Interviewer: The target is an ArsR family transcription regulator: MFNNSHELIGPRSKGENAQAETLSAAAEIFKALGDVTRLRILDVLERREMKVQEIAAALGMTQSAISHQLGTLRTLRIVKARREGRSTFYSIDDGHVKQLFDLCVEHVAHG

The starting design is a 79-residue minibinder: SAISRMLNDVAAYVRRNGPPSEAEARAVIKQIVREHRAAARRNPSPSGAILLIRGPEELEENLFIDHLDYVDSGDWRLQ

This is the structural model for those sequences.
């Protein structure tokens, strides 16, 4: 209760709730990206789209472990999937995710 | 997280019942999405909010793709 109970009526109250939901969702994305395995997945996907089997081989991990990670990343729209026949190809969802990843890597690599 | 619990429910169905037909898989996924979105409304959390921000049809398609990958992997037999 920051004001004198003259409640925010109309768009301002909705705007504050929508911004809180947006920031909460952004926090979930940052939490997901705070995982080395998920960052390794993004790193290999930056070069080209890959099947689960290819990602698993590149990282030296089981398909089951990679598939579980990909499900979470897709729900967060960090990666996207494309079906072609029986194959599923994964890639980074959009340019914003790629830019965020690239900036983080560049930041830590500057010495 | 709410996302992980939803994904796990789909995988658990396949482990208990074996791979369903495509039509049955889609029906089960639709019900799971409905249940998890309803739970997210009743008991809000940050990860549950993602389930509400995404449309139900998007979640259904995402879960169906994950389901196909899980079935093709054969990992459902390990339980």
């Amino acid at each position: 209760m920051f004001n004198n109970s003259h409640e925010l009526i109309g768009p301002r109250s909705k705007g504050e709730n929508a911004q809180a939901e947006t920031l909460s969702a952004a926090a979930e994305i940052f939490k997901a990206l705070g995982d080395v395995t998920r960052l390794r997945i993004l790193d290999v996907l930056e070069r080209r789209e890959m099947k689960v089997q290819e990602i698993a081989a590149a990282l030296g991990m089981t398909q089951s472990a990679i598939s579980h990670q990909l499900g979470t990343l897709r729900t967060l729209r960090i990666v996207k999937a494309r079906r072609e026949g029986r194959s599923t190809f994964y890639s980074i969802d959009d340019g914003h995710v790629k830019q965020l990843f690239d900036l983080c890597v560049e930041h830590v690599a500057h010495g | 997280s709410a996302i992980s619990r939803m994904l796990n429910d789909v995988a658990a169905y396949v482990r208990r019942n074996g791979p369903p037909s495509e039509a049955e898989a889609r029906a089960v996924i639709k019900q799971i999405v409905r249940e998890h979105r309803a739970a997210a409304r009743r008991n809000p959390s940050p990860s549950g909010a993602i389930l509400l921000i995404r449309g139900p049809e998007e979640l259904e398609e995402n879960l169906f793709i994950d389901h196909l990958d899980y079935v093709d992997s054969g990992d459902w037999r390990l339980q």

How does it sit?

Designer: Binder helix 1 rests I3 against target T75 and L76, and L7 against G71. From helix 3, P46 and I50 meet target E28, while R54 reaches the backbone of T75 and L76. Helix 4 pairs E58, D66 and D69 with target R77, R74 and R83, respectively. These structures and all the effects that follow are computed, not measured experimentally.

Interviewer: What does A11->Y + D66->L do?

Designer: Binder A11, in helix 1, has no steady contact, while D66 forms a salt bridge with target R74. The variant ranks far lower, with no reliable placement on the target. Neither replacement can be blamed separately.

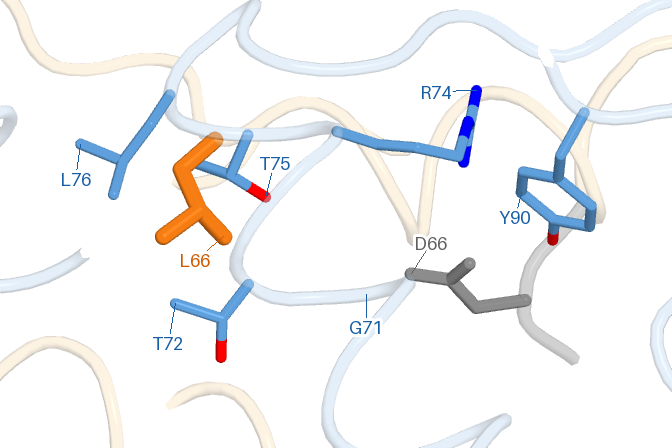
D66->L overlaid on the earlier pose near target R74, with the old side chain gray, the new one orange and target residues blue. Dashes in these pictures mark polar contacts in a single prediction; some don't hold up in repeat predictions, and the text doesn't count them.

Interviewer: And P46->Y?

Designer: Binder P46, in helix 3, lies against target E28. Predicted binding is greatly reduced, and no convincing complex emerges. Tyrosine may be too bulky for the space proline occupies.

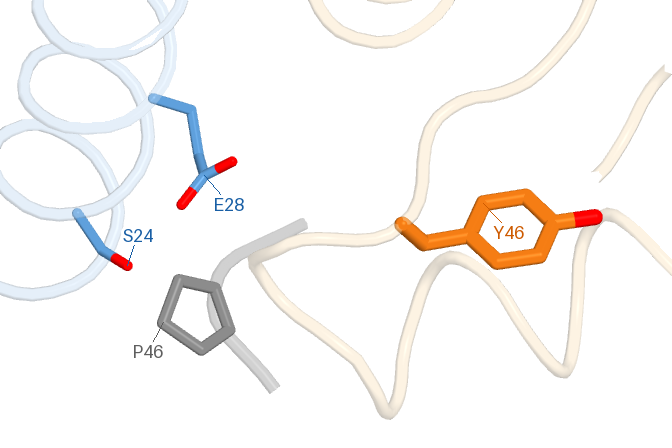
P46->Y overlaid on the earlier pose, beside target S24 and E28.

Interviewer: What about E61->I?

Designer: Binder E61, in helix 4, has no regular partner on the target. The replacement brings a large predicted loss and leaves the binding mode uncertain. Direct contacts don't explain it.

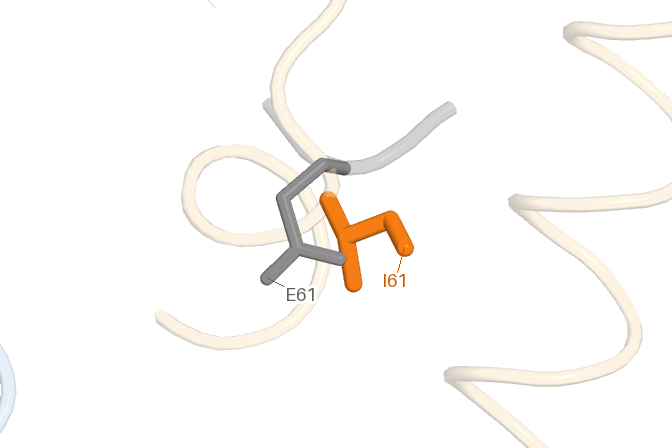
E61->I, with no target residue close enough to be drawn.

Interviewer: How does S47->K fare?

Designer: Binder S47, in helix 3, grazes target E28. This variant ranks lower. Lysine also only grazes E28, forming no salt bridge, while binder P46 and I50 lose their packing there, suggesting a disturbed fit. Binder L7 gains contact with target H68, but binder D75 loses its hydrogen bond to target S64.

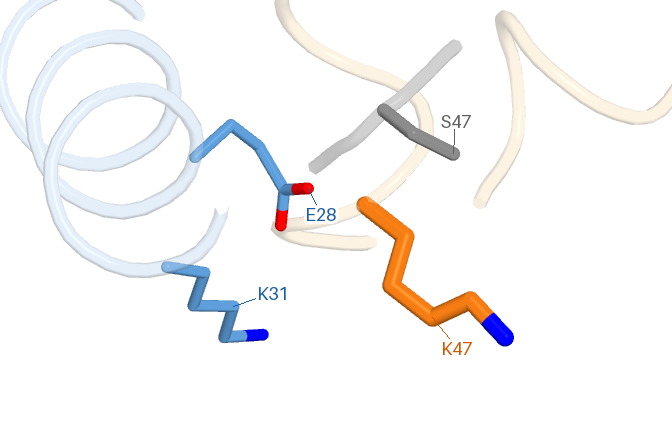
S47->K with target E28 and K31.

Interviewer: What happens with I3->H + R54->Q?

Designer: Binder I3 nestles against target T75 and L76. Binder R54 hydrogen-bonds to their backbone and leans on target R77 despite the shared charge. Predicted affinity is much lower, with no dependable pose. Losing either the hydrophobic packing or arginine's reach could be responsible.

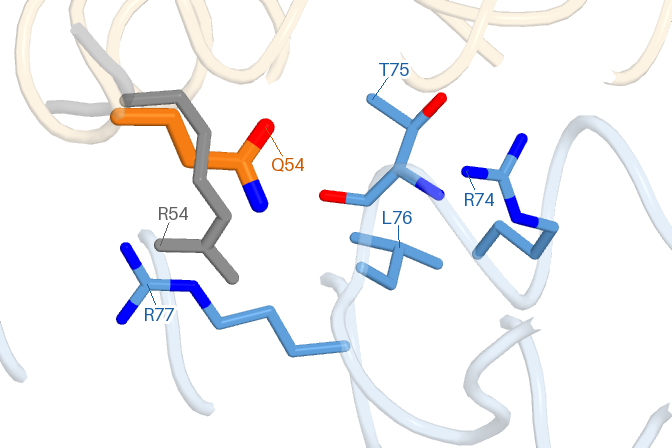
R54->Q overlaid on the earlier pose, near target T75, L76 and R77.

Interviewer: And L68->H?

Designer: Binder L68, in helix 4, rests on target R83. The variant outperforms the start in silico and becomes the running best. Histidine only brushes R83, and binder L7 gains packing against the target's own H68, while contacts with target A81 and T88 loosen. A more polar residue may suit this charged edge.

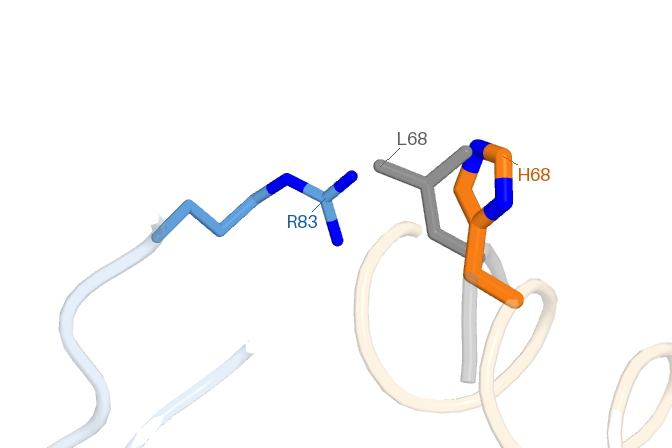
L68->H beside target R83.

Interviewer: On that background, what does A11->Y + D75->E do?

Designer: Binder A11 lacks a steady contact, and loop residue D75 touches and hydrogen-bonds to target S64. The pair ranks far lower. Tyrosine meets target H68 and glutamate keeps the S64 interactions, so the contacts offer no clear cause.

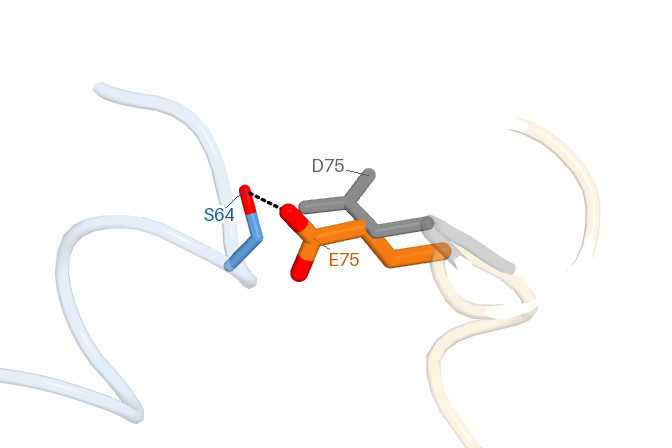
D75->E beside target S64.

Interviewer: What about D66->E?

Designer: In the running best, binder D66 hydrogen-bonds to target S67. Predicted binding is reduced. Glutamate merely skims target S67, H68, G71 and R74, so its extra length probably carries the charge out of bonding position.

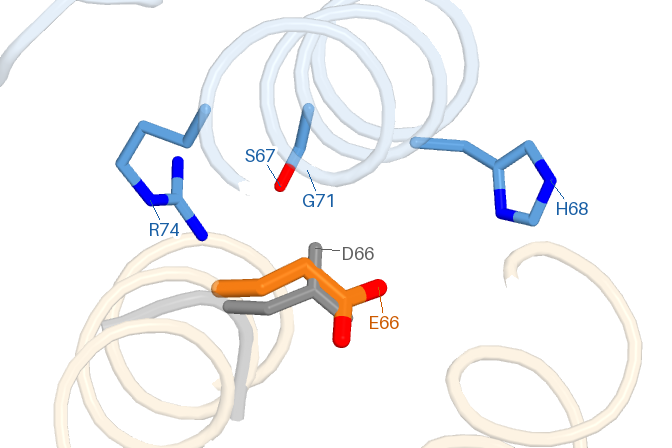
D66->E among target S67, H68, G71 and R74.

Interviewer: How does L7->Q fare?

Designer: Binder L7, in helix 1, sits against target H68 and G71. The predicted loss is large. Glutamine hydrogen-bonds to target T72, but binder I50 loses target E28 and binder D69 loses its bond to target Y90. In this background, leucine's packing may help seat the wider interface.

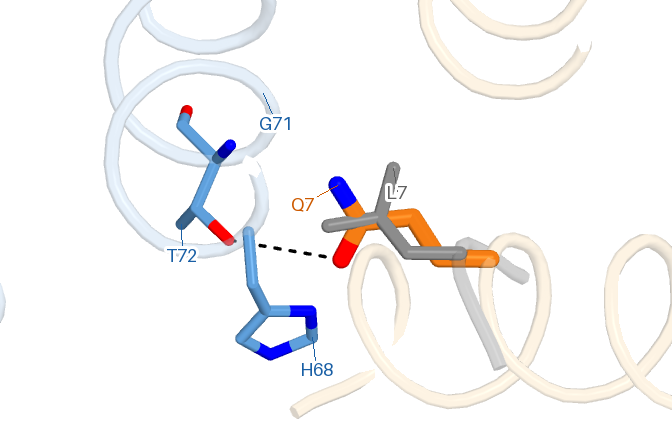
L7->Q with target H68, G71 and T72.

Interviewer: And A11->Y by itself?

Designer: Binder A11 makes no lasting contact. The variant underperforms heavily in silico. The ring lies against target H68 without hydrogen bonding, and that packing may not repay the cost of fitting its bulk here.

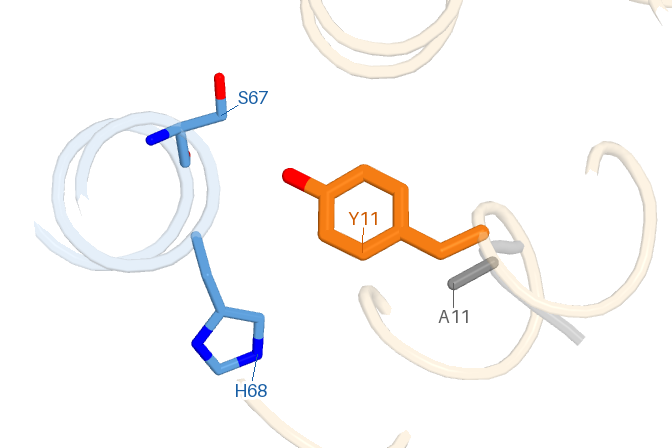
A11->Y near target S67 and H68.

Interviewer: What does I50->R do?

Designer: Binder I50, in helix 3, fits against target A25, E28 and L76. Predicted affinity falls sharply, and no trustworthy pose remains. Arginine could in principle pair with E28, but A25 and L76 probably call for a compact hydrophobic partner.

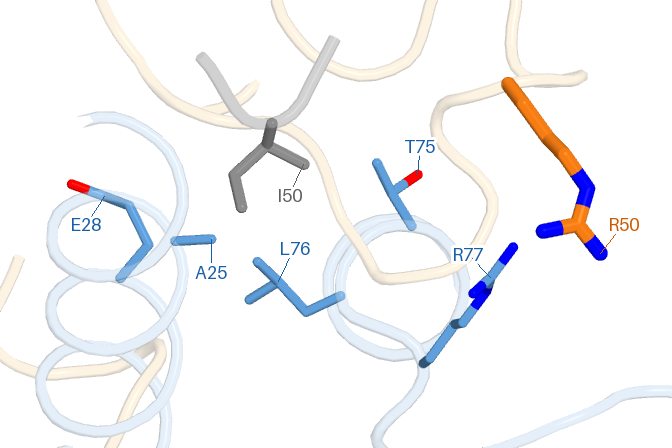
I50->R overlaid on the earlier pose, near target A25, E28 and L76.

Interviewer: And L59->D?

Designer: Binder L59, in helix 4, makes only glancing contact with target T75. The variant ranks far lower and cannot be placed with confidence. Leucine may support the binder's fold, a job poorly suited to charged aspartate, which is also a weak helix former.

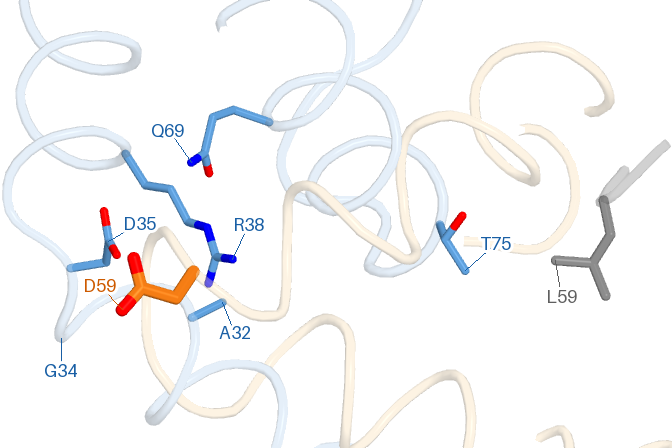
L59->D overlaid on the earlier pose, with target D35, R38 and T75.

Interviewer: What happens with D66->L + D75->E?

Designer: Binder D66 hydrogen-bonds to target S67, and binder D75 to target S64. Predicted binding improves, and both replacements join the running best. Leucine packs against S67, while glutamate keeps the S64 interactions and adds bonds to the backbone of target Q63 and S64. Binder N8 also bonds to target H68, and binder I65 meets target Y90. Longer reach from the loop and one less charge to desolvate may both help, but their shares aren't separable.

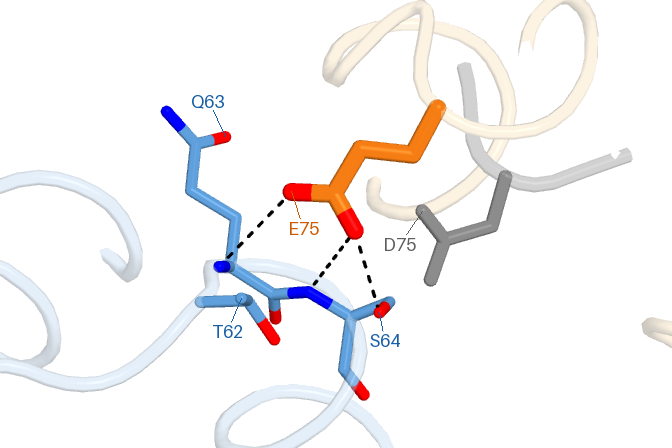
D75->E with target T62, Q63 and S64.

Interviewer: What about S4->D?

Designer: Binder S4, in helix 1, lightly touches target H68. Predicted binding is essentially unchanged, so serine stays. Aspartate hydrogen-bonds to target H68 and T72, but binder N8 loses its bond to that histidine, plausibly an even trade.

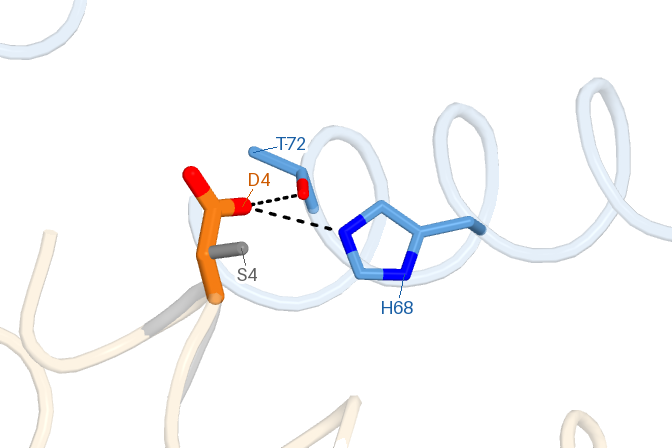
S4->D with target H68 and T72.

Interviewer: How does F64->P + Y70->M fare?

Designer: Both sit in binder helix 4, where F64 brushes target R83 and Y70 rests on target S64. The result is a large predicted loss. Neither new residue holds a contact, binder E75 loses its backbone bonds and binder I65 leaves target Y90, although binder E22 gains a salt bridge to R83. Proline may distort the helix, and removing the tyrosine ring may also matter.

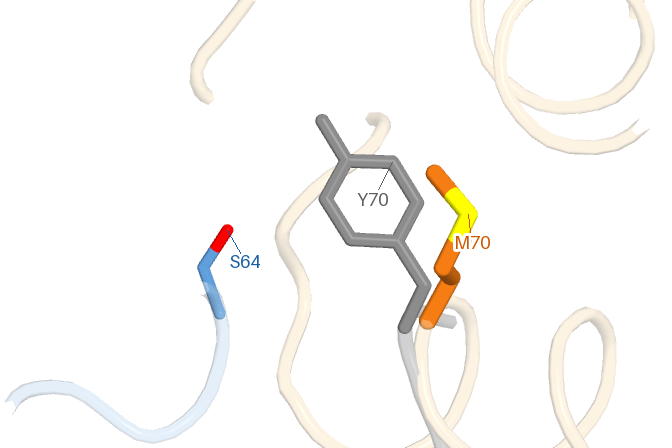
Y70->M near target S64.

Interviewer: What does L7->Q do on the present running best?

Designer: Binder L7 now lies against target H68, G71 and T72. The variant ranks about the same, and leucine is kept. Glutamine retains the G71 packing and hydrogen-bonds to the backbone of target H68 and T72. Satisfying its amide this way may be why it is tolerated here, unlike before.

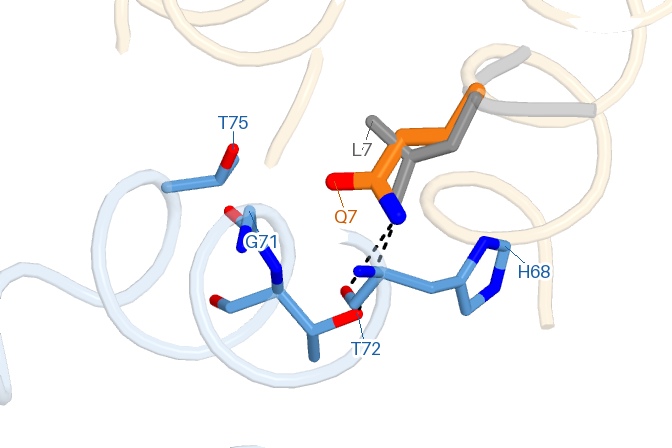
L7->Q with target H68, G71, T72 and T75.

Interviewer: And A11->Y on this background?

Designer: Binder A11 still has no steady partner. Predicted affinity is higher, and tyrosine enters the running best. It packs against target S64 and H68 and hydrogen-bonds to their backbone, though binder I65 loses target Y90. The same single replacement ranks far lower before D66->L + D75->E, so that pair may seat the binder where the ring fits and its hydroxyl finds partners.

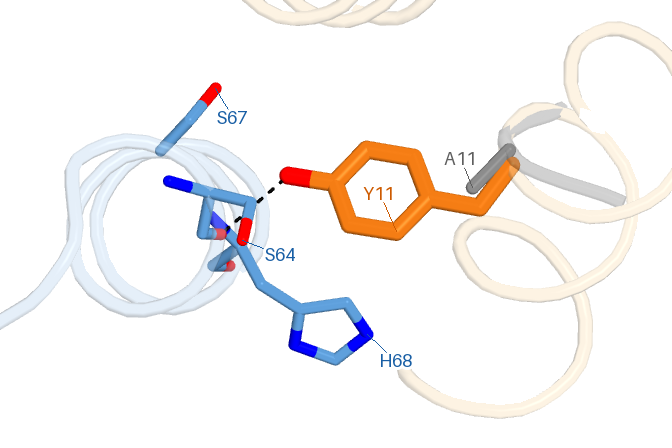
A11->Y with target S64, S67 and H68.

Interviewer: What about N62->Y?

Designer: Binder N62, in helix 4, holds target R74 through packing and a backbone hydrogen bond. Predicted binding is much reduced. Tyrosine lies against target R74 and T75 but lacks that bond, while binder I65 and H68 pick up target T88 and R83, respectively. The ring probably disrupts a close polar fit.

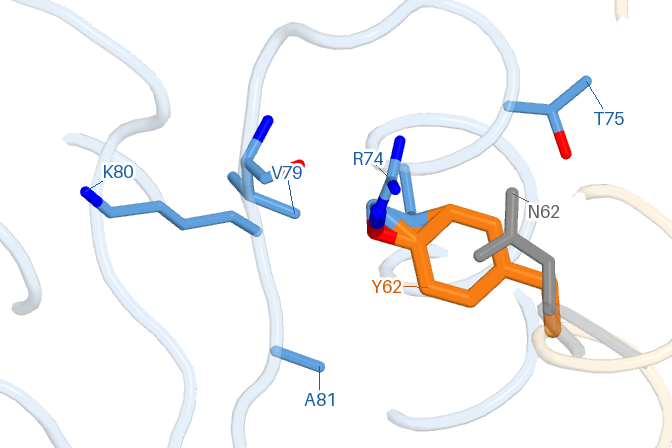
N62->Y near target R74, T75 and A81.

Interviewer: Which design is best overall?

Designer: The one carrying A11->Y + D66->L + L68->H + D75->E. It ranks far higher than the start, with a confidently predicted interface.

Its sequence is: SAISRMLNDVYAYVRRNGPPSEAEARAVIKQIVREHRAAARRNPSPSGAILLIRGPEELEENLFILHHDYVDSGEWRLQ

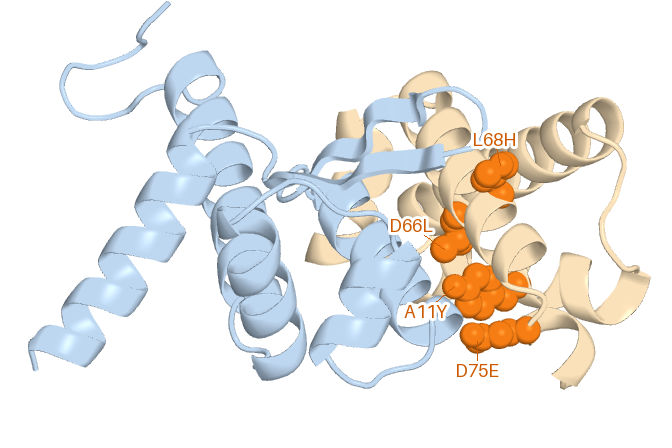
The final complex, with the target pale blue, the binder pale orange and side chains that differ from the start as orange spheres.

Interviewer: What does this target want from a binder?

Designer: The predictions favor compact hydrophobic side chains at binder I3, P46 and I50, covering target A25, E28, T75 and L76. Binder L7 covers target H68, G71 and T72, with glutamine matching it in only one background. Around target R74 to R77, the favored design keeps polar partners: binder N62 and R54 for backbone hydrogen bonds, and E58 for a salt bridge. Binder D69 bonds to target Y90, and histidine is preferred to leucine at binder position 68.

Along target Q63 to H68, the predictions favor binder L66 and E75 together, alongside N8 and Y70, with Y11 helping only once that pair is present. They disfavor bulky rings at binder positions 46 and 62, long positive side chains at 47 and 50, and glutamate at 66. They also favor leaving binder L59 and E61 alone, however little those residues touch the target.